# Side-chain replacements in a minibinder against a fly longin domain

The target was a longin domain-containing protein from Brachycera, a group of flies, and the sequence used may represent just one domain of it. Its binding site combined helical surfaces with a short piece of strand and neighbouring loops, presenting a mixture of hydrophobic, polar and charged groups.

Target sequence: MALLTMIARVIDGLPLVGTMQDDEQSGRSILDYQNQAKMLFRKLGTHSPARSSIETGPYLFHYLIENDVCYLVMVDKMYSKRLAFNYLEDLAQEFHTSYGRRVNSVTRPYAFIEFDVYIQKAKRQLTDRRRNISNINTQLQDVQRIMVQNIDDVLQRGTVLAAPRGAAQRN

Starting sequence of the 68-residue minibinder: MKRFSELSEEERERAREQALEFFLDNMMRLMALFEFELKQGKPSASLKRFMRKMKQAFQVFMEQLEAV

Modelled complex:
């Protein structure tokens, strides 16, 4: 189940869409994960992989970069990677069709907040696994090659490094 | 050798700036959501949700400031 969905511009990390399903029962813990995601967006660049999975506590962030926009979802660790990335690909296709021409010209955060209507619809379809089974089968091998990174390692390179840890394998 | 339990003044100032950035971002997100929900026609429920979420965001901000 998608617990958090966020969309941001890659070049500067500008948030483009926030979710309306911040349930009041989610409370403070969801804000902490949103803040982690915002820090992650600021570390993205042209060298970042187009698809990645990042472990944060009991959850995974999965993200997809297309057309200089990052689409991020947070799910339970046991949730299907295939379903998660299929969801992100669906969001990316619809968002680009609707807003792709405007992405580079907006300066205000959350300029496309109305896209949350589509996000809520797509989240319900993600919960109904019957609808997405056939699409998952076509992407199975690519998703399984995605390495899982830890959020602390990714964020620990803050002011000093923007690149992922592990270049050179710490010889 | 740094002491991980103590922060320099530069580190404290950076943490305060980060806390402020998070709060301002949360405020802008909640305002955008509130404005959109008003257009959908439930003003009393939309205001109630906005106020609750804003209170939560402010509480996180104050705690982050107090931690440094």
């Amino acid at each position: 189940m998608a617990l958090l969905t966020m969309i941001a511009r890659v070049i500067d990390g500008l948030p483009l869409v926030g979710t309306m399903q911040d349930d009041e029962q989610s409370g403070r813990s969801i804000l902490d994960y949103q803040n982690q995601a915002k820090m992650l967006f600021r570390k993205l660049g042209t060298h970042s992989p187009a698809r990645s999975s990042i472990e944060t506590g009991p959850y995974l962030f999965h993200y997809l970069i297309e057309n200089d926009v990052c689409y991020l979802v947070m799910v339970d660790k046991m949730y299907s990677k295939r379903l998660a990335f299929n969801y992100l690909e669906d969001l990316a296709q619809e968002f680009h069709t609707s807003y792709g021409r405007r992405v580079n010209s907006v300066t205000r955060p959350y300029a496309f907040i109305e896209f949350d209507v589509y996000i809520q619809k797509a989240k319900r379809q993600l919960t109904d696994r019957r609808r997405n089974i056939s699409n998952i089968n076509t992407q199975l091998q690519d998703v399984q090659r995605i390495m899982v990174q830890n959020i602390d390692d990714v964020l620990q390179r803050g002011t000093v490094l923007a690149a992922p840890r592990g270049a050179a394998q710490r010889n | 050798m740094k002491r991980f339990s103590e922060l320099s003044e530069e580190e404290r100032e950076r943490a305060r700036e980060q806390a402020l950035e998070f709060f301002l971002d949360n405020m802008m997100r909640l305002m955008a959501l509130f404005e959109f929900e008003l257009k959908q026609g439930k003003p009393s429920a939309s205001l109630k949700r906005f106020m609750r979420k804003m209170k939560q965001a402010f509480q996180v901000f104050m705690e982050q400031l107090e931690a440094v």

All structures and binding effects described here were computed, and none were measured. The binder faced the site with two helices. Each design was made from the best one so far, called the parent, and compared with it. Replacements always refer to the binder.

## 1. F22W

Phe22, in the binder's first helix, rested against the target's Asn35 and Met39. When it became tryptophan, computed binding went down. Trp22 touched the same residues, so the larger ring found no new partner, but the contacts alone did not explain the loss.

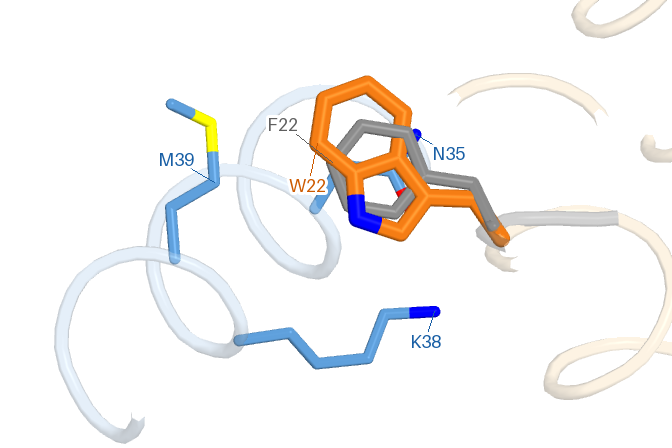
F22W beside target Asn35, Lys38 and Met39, with the old side chain gray, the new one orange and target residues blue. Here and below, any dashes link polar atoms that lie close in one sampled model; a bond that most other predictions lack is treated as absent in the text.

## 2. D25E

Asp25, also in the first helix, lay against target Lys38 and Tyr110, forming a salt bridge with the lysine and a hydrogen bond with the tyrosine. Lengthening it to glutamate was predicted to be deleterious. The new side chain could not be placed with confidence. Since the charge was unchanged, the extra methylene may have carried the carboxylate beyond the spot where it could serve both partners.

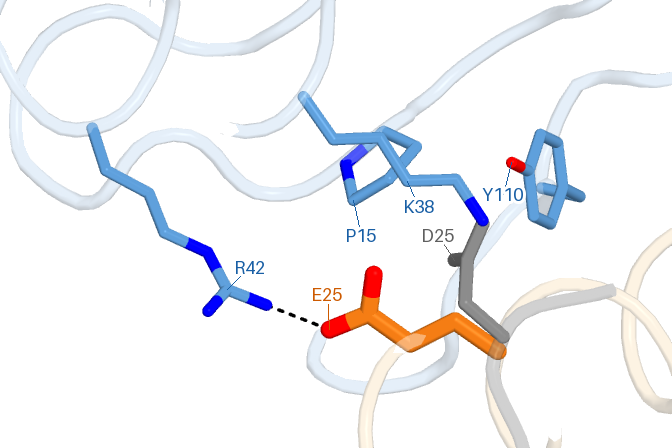
D25E with target Pro15, Lys38, Arg42 and Tyr110.

## 3. L33H

Leu33 in the first helix made contact with Thr19, Met20 and Ile113 of the target. Histidine here was predicted to be beneficial, and this design became the parent. His33 kept those neighbours, reached target Asp116 and formed a hydrogen bond to the backbone of target Gly18. The imidazole probably helped because it could fill much the same space as leucine while also satisfying a polar backbone group.

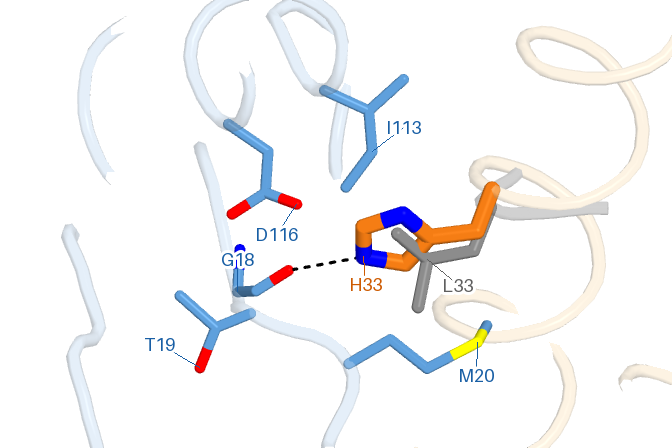
L33H among target Gly18, Thr19, Met20, Ile113 and Asp116.

## 4. A32I

The adjacent binder residue, Ala32, set its methyl group against target Ile113. With isoleucine in its place, computed binding fell sharply, and the parent was kept. No reliable binding arrangement emerged. The helix probably passed too close to the target here to admit a larger, β-branched side chain.

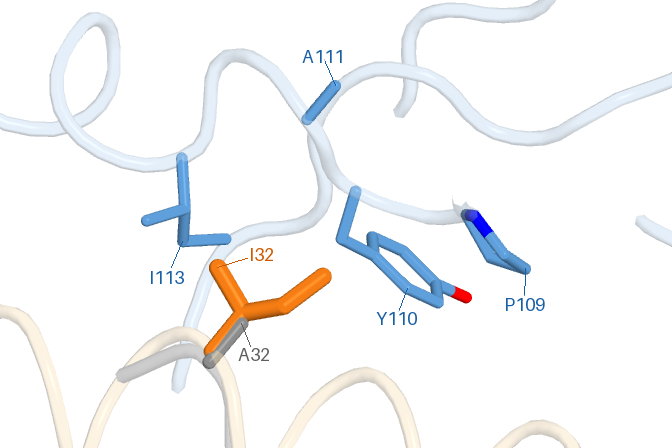
A32I overlaid on the parent's pose, with target Pro109, Tyr110, Ala111 and Ile113.

## 5. R52E

Arg52, in the second helix, leaned on target Glu24 and formed a salt bridge with it. Reversing the charge was predicted to be neutral, so the parent stayed. Glu52 had no lasting contact with the target, and the salt bridge between binder Arg49 and target Asp22 also disappeared. Both ion pairs apparently contributed little, as is common where water competes for charged groups.

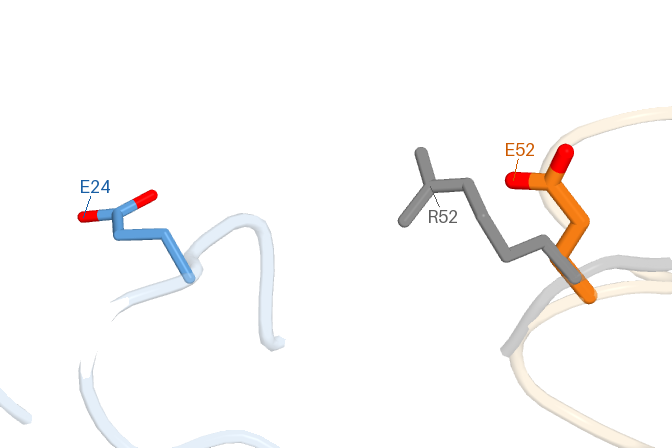
R52E and target Glu24.

## 6. R29K

Arg29 in the first helix lay against target Gly18 and Tyr110 and donated hydrogen bonds to target Gln34 and the Thr19 backbone. The replacement with lysine was predicted to be severely damaging. The complex could not be modelled with confidence, leaving the cause uncertain. Positive charge alone was evidently insufficient, and lysine's compact ammonium group may have been harder to accommodate than arginine's flat guanidinium.

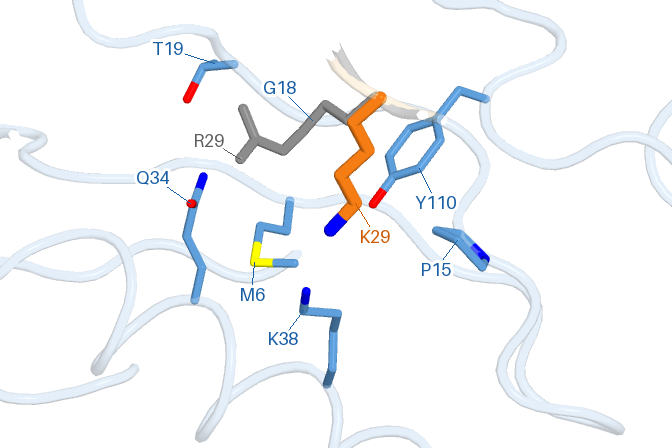
R29K overlaid on the parent's pose, with target residues including Gly18, Thr19, Gln34, Lys38 and Tyr110.

## 7. V60A

Val60, in the second helix, touched target Arg28 and Leu31. Trimming it to alanine left computed binding about where it had been, and the change was not retained. Ala60 only grazed those residues, which suggested that the valine's packing had been worth little.

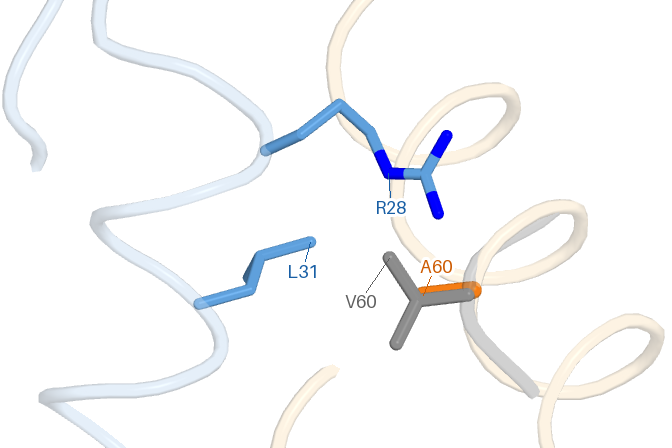
V60A near target Arg28 and Leu31, with the parent overlaid on the new pose.

## 8. L30F

Leu30 in the first helix sat against target Met20. Phenylalanine was predicted to be tolerated, with no clear gain to justify a new parent. Phe30 also met Met20, so the ring seemed to do the same hydrophobic job as the leucine.

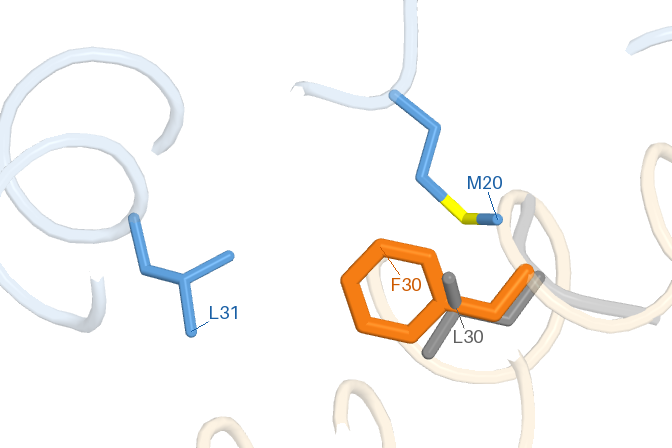
L30F with target Met20 and Leu31.

## 9. R49A

Arg49 in the second helix lay along target Met20 and paired with target Asp22. Cutting it back to alanine lowered computed binding. Ala49 made no persistent target contact, and binder Arg29 lost its hydrogen bond to the target's Thr19 backbone. Because the Asp22 salt bridge had vanished without a penalty in design 5, the lost cover over Met20 was the more likely cause.

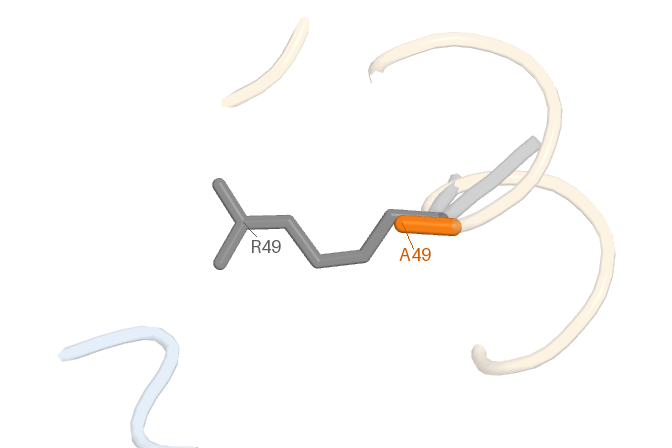
R49A with the parent overlaid on the new pose and no target residue near enough to draw.

## 10. A32T and A57L

This design changed Ala32, which touched target Ile113, together with Ala57, a second-helix residue that just brushed target Leu31. The pair was predicted to be strongly deleterious, and no trustworthy complex was obtained. Threonine is β-branched like the isoleucine of design 4, so crowding at position 32 was plausible. Leu57 was never tried alone, however, and could also have been responsible.

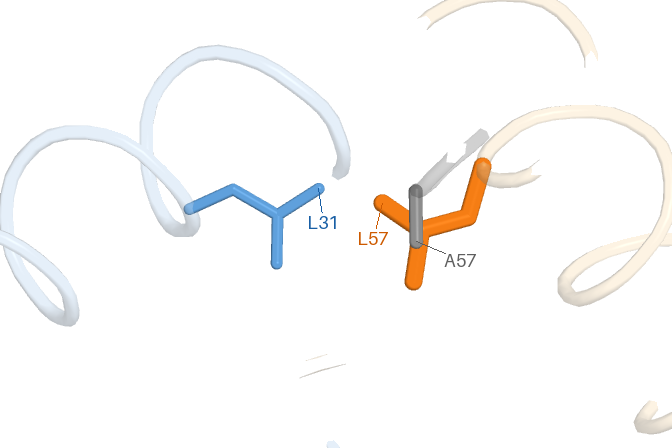
A57L overlaid on the parent's pose, beside target Leu31.

## 11. E21Q

Glu21 in the first helix formed a salt bridge with target Arg42. Glutamine, similar in shape but uncharged, sent computed binding down steeply. Gln21 held no stable contact with the target, the binder shifted, and binder Arg29 lost its hydrogen bond to the target's Thr19 backbone. Unlike the ion pair at position 52, this one appeared to help hold the binder in position.

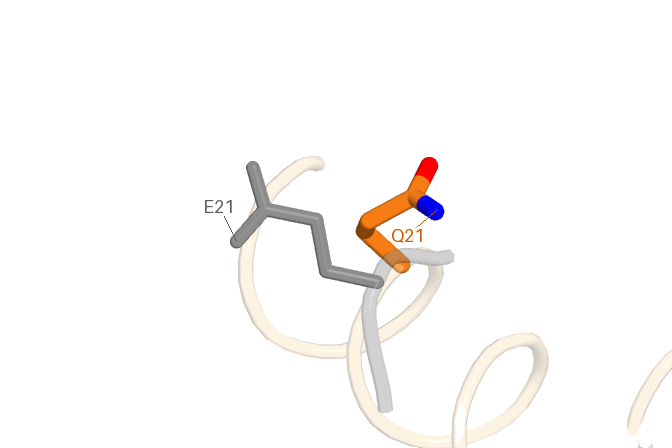
E21Q with the parent overlaid on the new pose and no target residue within drawing range.

## 12. R52K

Binder Arg52, the partner of target Glu24, was next exchanged for lysine. The predicted effect was neutral, and arginine was kept. Lys52 made only glancing contact with Glu24. Together with design 5, this suggested that the position was largely indifferent to charge.

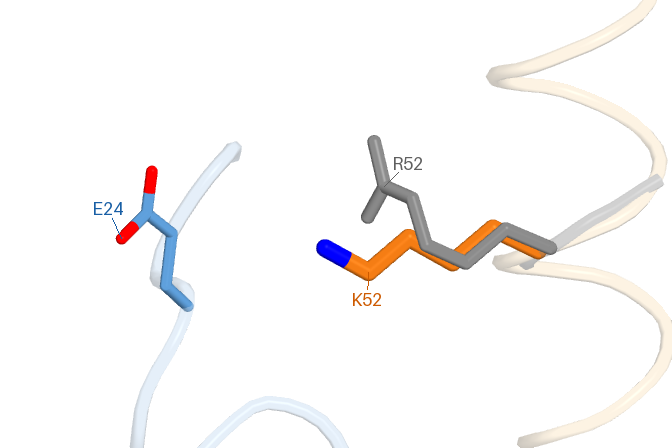
R52K and target Glu24.

## 13. D25W

Tryptophan replaced binder Asp25, removing the carboxylate that linked target Lys38 and Tyr110. Computed binding dropped a long way, and the binder's placement became uncertain. An indole cannot form the salt bridge, and it was probably too bulky for a site where even glutamate had been unfavorable.

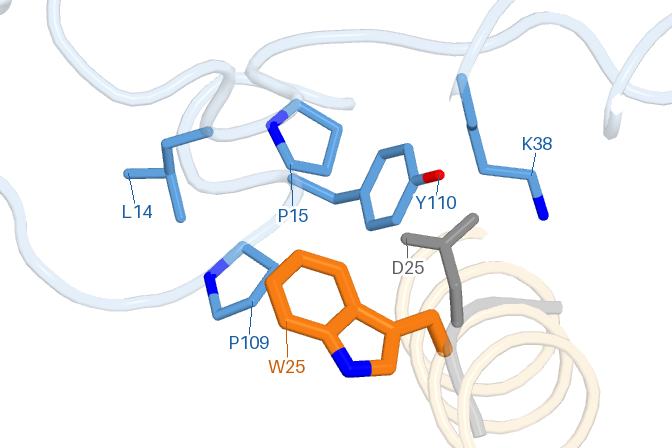
D25W overlaid on the parent's pose, with target Leu14, Pro15, Lys38, Pro109 and Tyr110.

## 14. R29K and K53A

Lysine again replaced Arg29, which contacted target Gly18, Thr19, Gln34 and Tyr110. Alanine also replaced Lys53, a second-helix residue hydrogen-bonded to the backbone of target Gln21. The combination was predicted to be highly damaging and gave no dependable pose. R29K had done as much alone, so the result revealed little about Lys53.

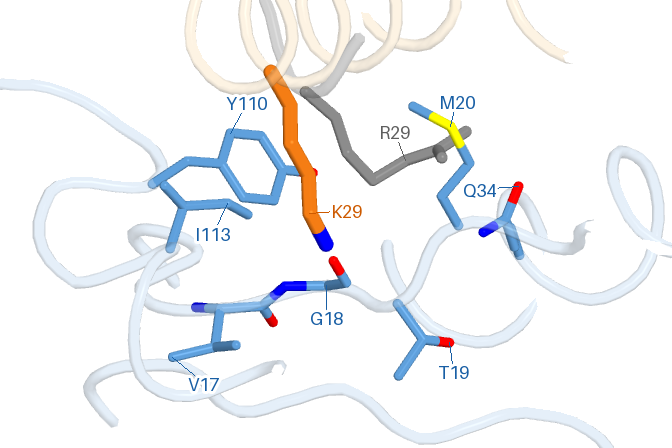
R29K overlaid on the parent's pose, with target residues including Gly18, Thr19, Gln34 and Tyr110.

## 15. L30W

Binder Leu30, the neighbour of target Met20, was enlarged to tryptophan. This brought a large fall in computed binding. Trp30 still reached Met20, but contacts were lost elsewhere: binder Arg29 and His33 both let go of target Thr19, and binder Val60 left target Arg28. Since phenylalanine had been tolerated, the indole probably exceeded the available room and disturbed the surrounding fit.

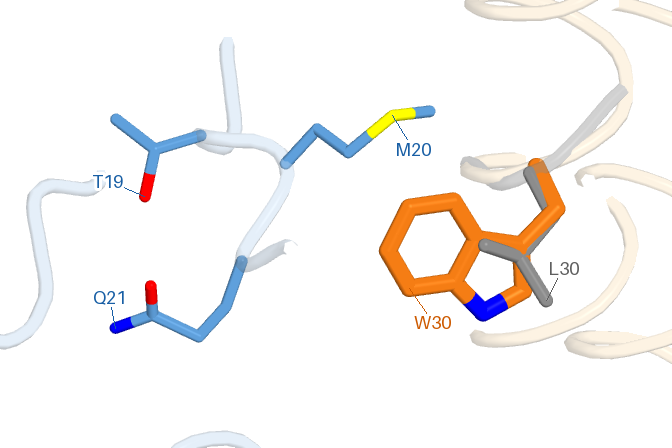
L30W beside target Thr19, Met20 and Gln21.

## 16. D25L and E63D

Leucine replaced Asp25, the partner of target Lys38 and Tyr110, while aspartate replaced Glu63, which formed a salt bridge from the second helix to target Arg28. Together they were predicted to be very deleterious, with no convincing model of the complex. Losing the carboxylate at position 25 was a likely cause, given the other variants there, although the effect of shortening Glu63 could not be separated out.

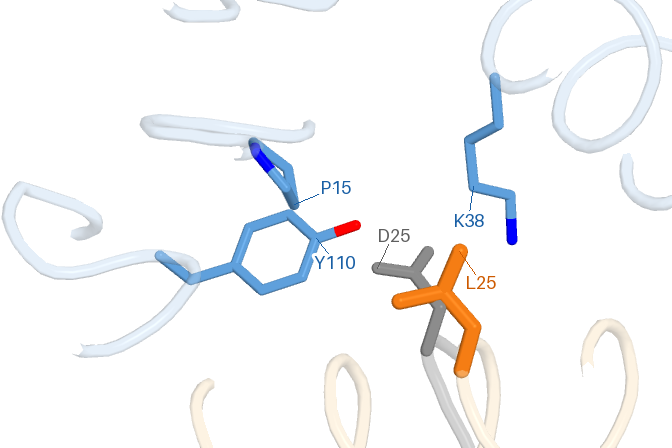
D25L overlaid on the parent's pose, with target Pro15, Lys38 and Tyr110.

## 17. R29N

Asparagine took the place of Arg29, with its packing against target Gly18 and Tyr110 and its hydrogen bonds to target Thr19 and Gln34. Computed binding was essentially unchanged, and the parent stood. Asn29 preserved the packing without those hydrogen bonds, so neither they nor the positive charge appeared necessary. The trouble with lysine thus probably came from what it introduced, perhaps a concentrated charge in a partly enclosed spot.

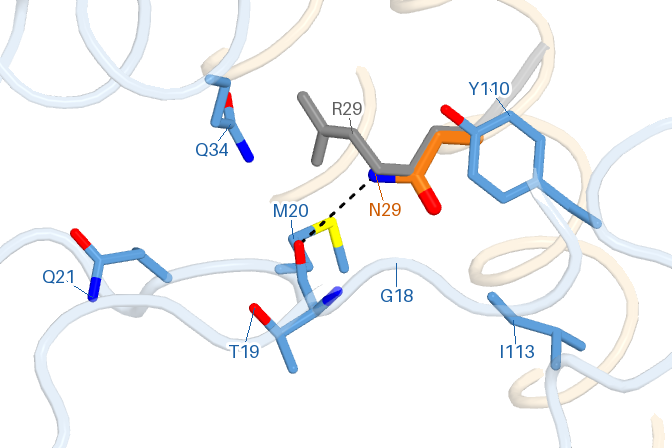
R29N with target residues including Gly18, Thr19, Gln34 and Tyr110.

## 18. V60Y

Val60, which touched target Arg28 and Leu31, was changed to tyrosine. Computed binding went up, and the design became the new parent, carrying His33 with it. Tyr60 packed against target Leu31 and Asp32 and formed hydrogen bonds to target Asp32 and Asn35. Where valine had offered little more than alanine, the longer side chain probably paid off by combining a hydrophobic ring with a hydroxyl that reached polar partners.

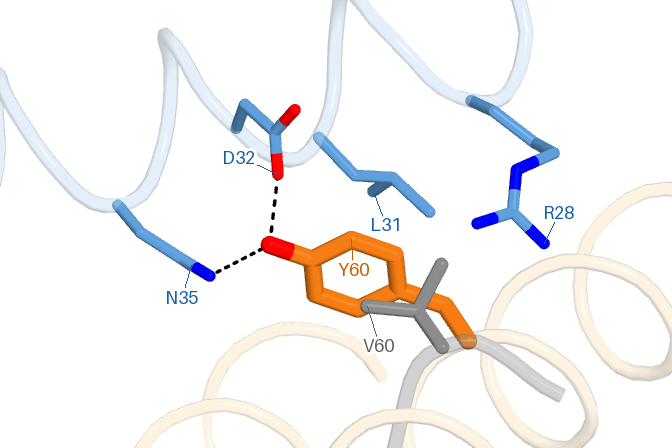
V60Y with target Arg28, Leu31, Asp32 and Asn35.

## 19. N26Q and R29L

Both replacements lay in the first helix. In the parent, Asn26 only skimmed target Leu31, Gln34 and Asn35, while Arg29 retained its contacts with target Gly18, Thr19, Gln34 and Tyr110. The pair was predicted to be advantageous and was kept.

Gln26 settled against Leu31, and Leu29 packed against Gly18 and Tyr110 without the arginine's hydrogen bonds. Binder Phe22 gained target Leu31 and Gln34 while giving up Met39. Binder His33 lost contact with target Thr19, along with a hydrogen bond it had made in the parent to the Met20 backbone. Better packing around Leu31 and an uncharged side chain beside Tyr110 may have outweighed these losses, but neither replacement was tested alone.

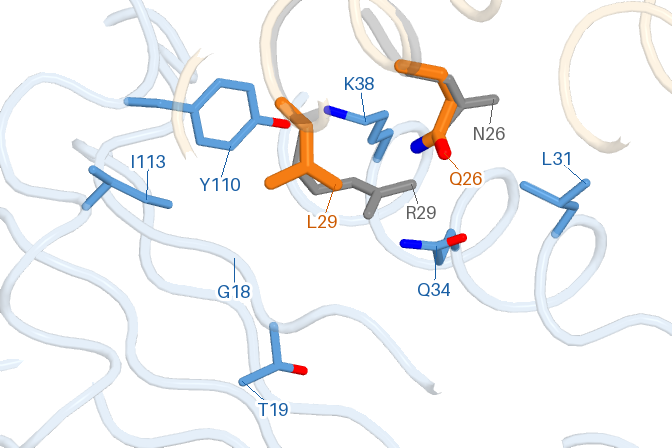
N26Q and R29L with target residues including Gly18, Leu31, Gln34 and Tyr110.

## The best design

Design 19 was the best overall, combining L33H, V60Y, N26Q and R29L. Its predicted binding was much stronger than that of the starting design, and its interface was modelled with confidence.

Final sequence: MKRFSELSEEERERAREQALEFFLDQMMLLMAHFEFELKQGKPSASLKRFMRKMKQAFQYFMEQLEAV

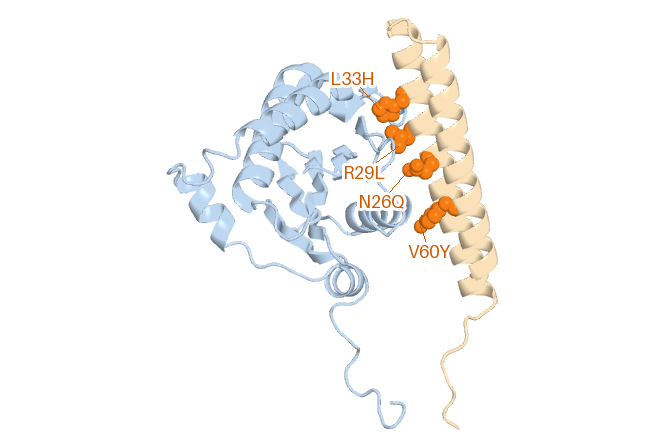
The final complex, with the target pale blue, the binder pale orange and side chains that differ from the start shown as orange spheres.

## What the target wants from a binder

The predictions favored two acidic anchors on the binder's first helix: glutamate at position 21 facing target Arg42, and aspartate at position 25 between target Lys38 and Tyr110. Further along, they favored alanine at 32 against target Ile113 and histidine at 33, which combined packing with a hydrogen bond to the target's Gly18 backbone. Position 29 needed to cover target Gly18 and Tyr110 but required no charge, and leucine did best there when paired with glutamine at 26. Phenylalanine was preferred to tryptophan at 22, and either leucine or phenylalanine suited position 30 beside target Met20.

On the second helix, the predictions favored arginine at 49 over target Met20 and tyrosine at 60 against target Leu31 and Asp32, while position 52 was permissive. Binder Met28 and Phe36 also lined the final interface, near target Pro109 and Val117 respectively, but were never varied. Nor was binder Arg14, whose like charge lay close to target Arg42.

The predictions argued against neutralizing Glu21, altering the length or charge of Asp25, enlarging Ala32, truncating Arg49, and placing lysine at 29 or tryptophan at 22 or 30.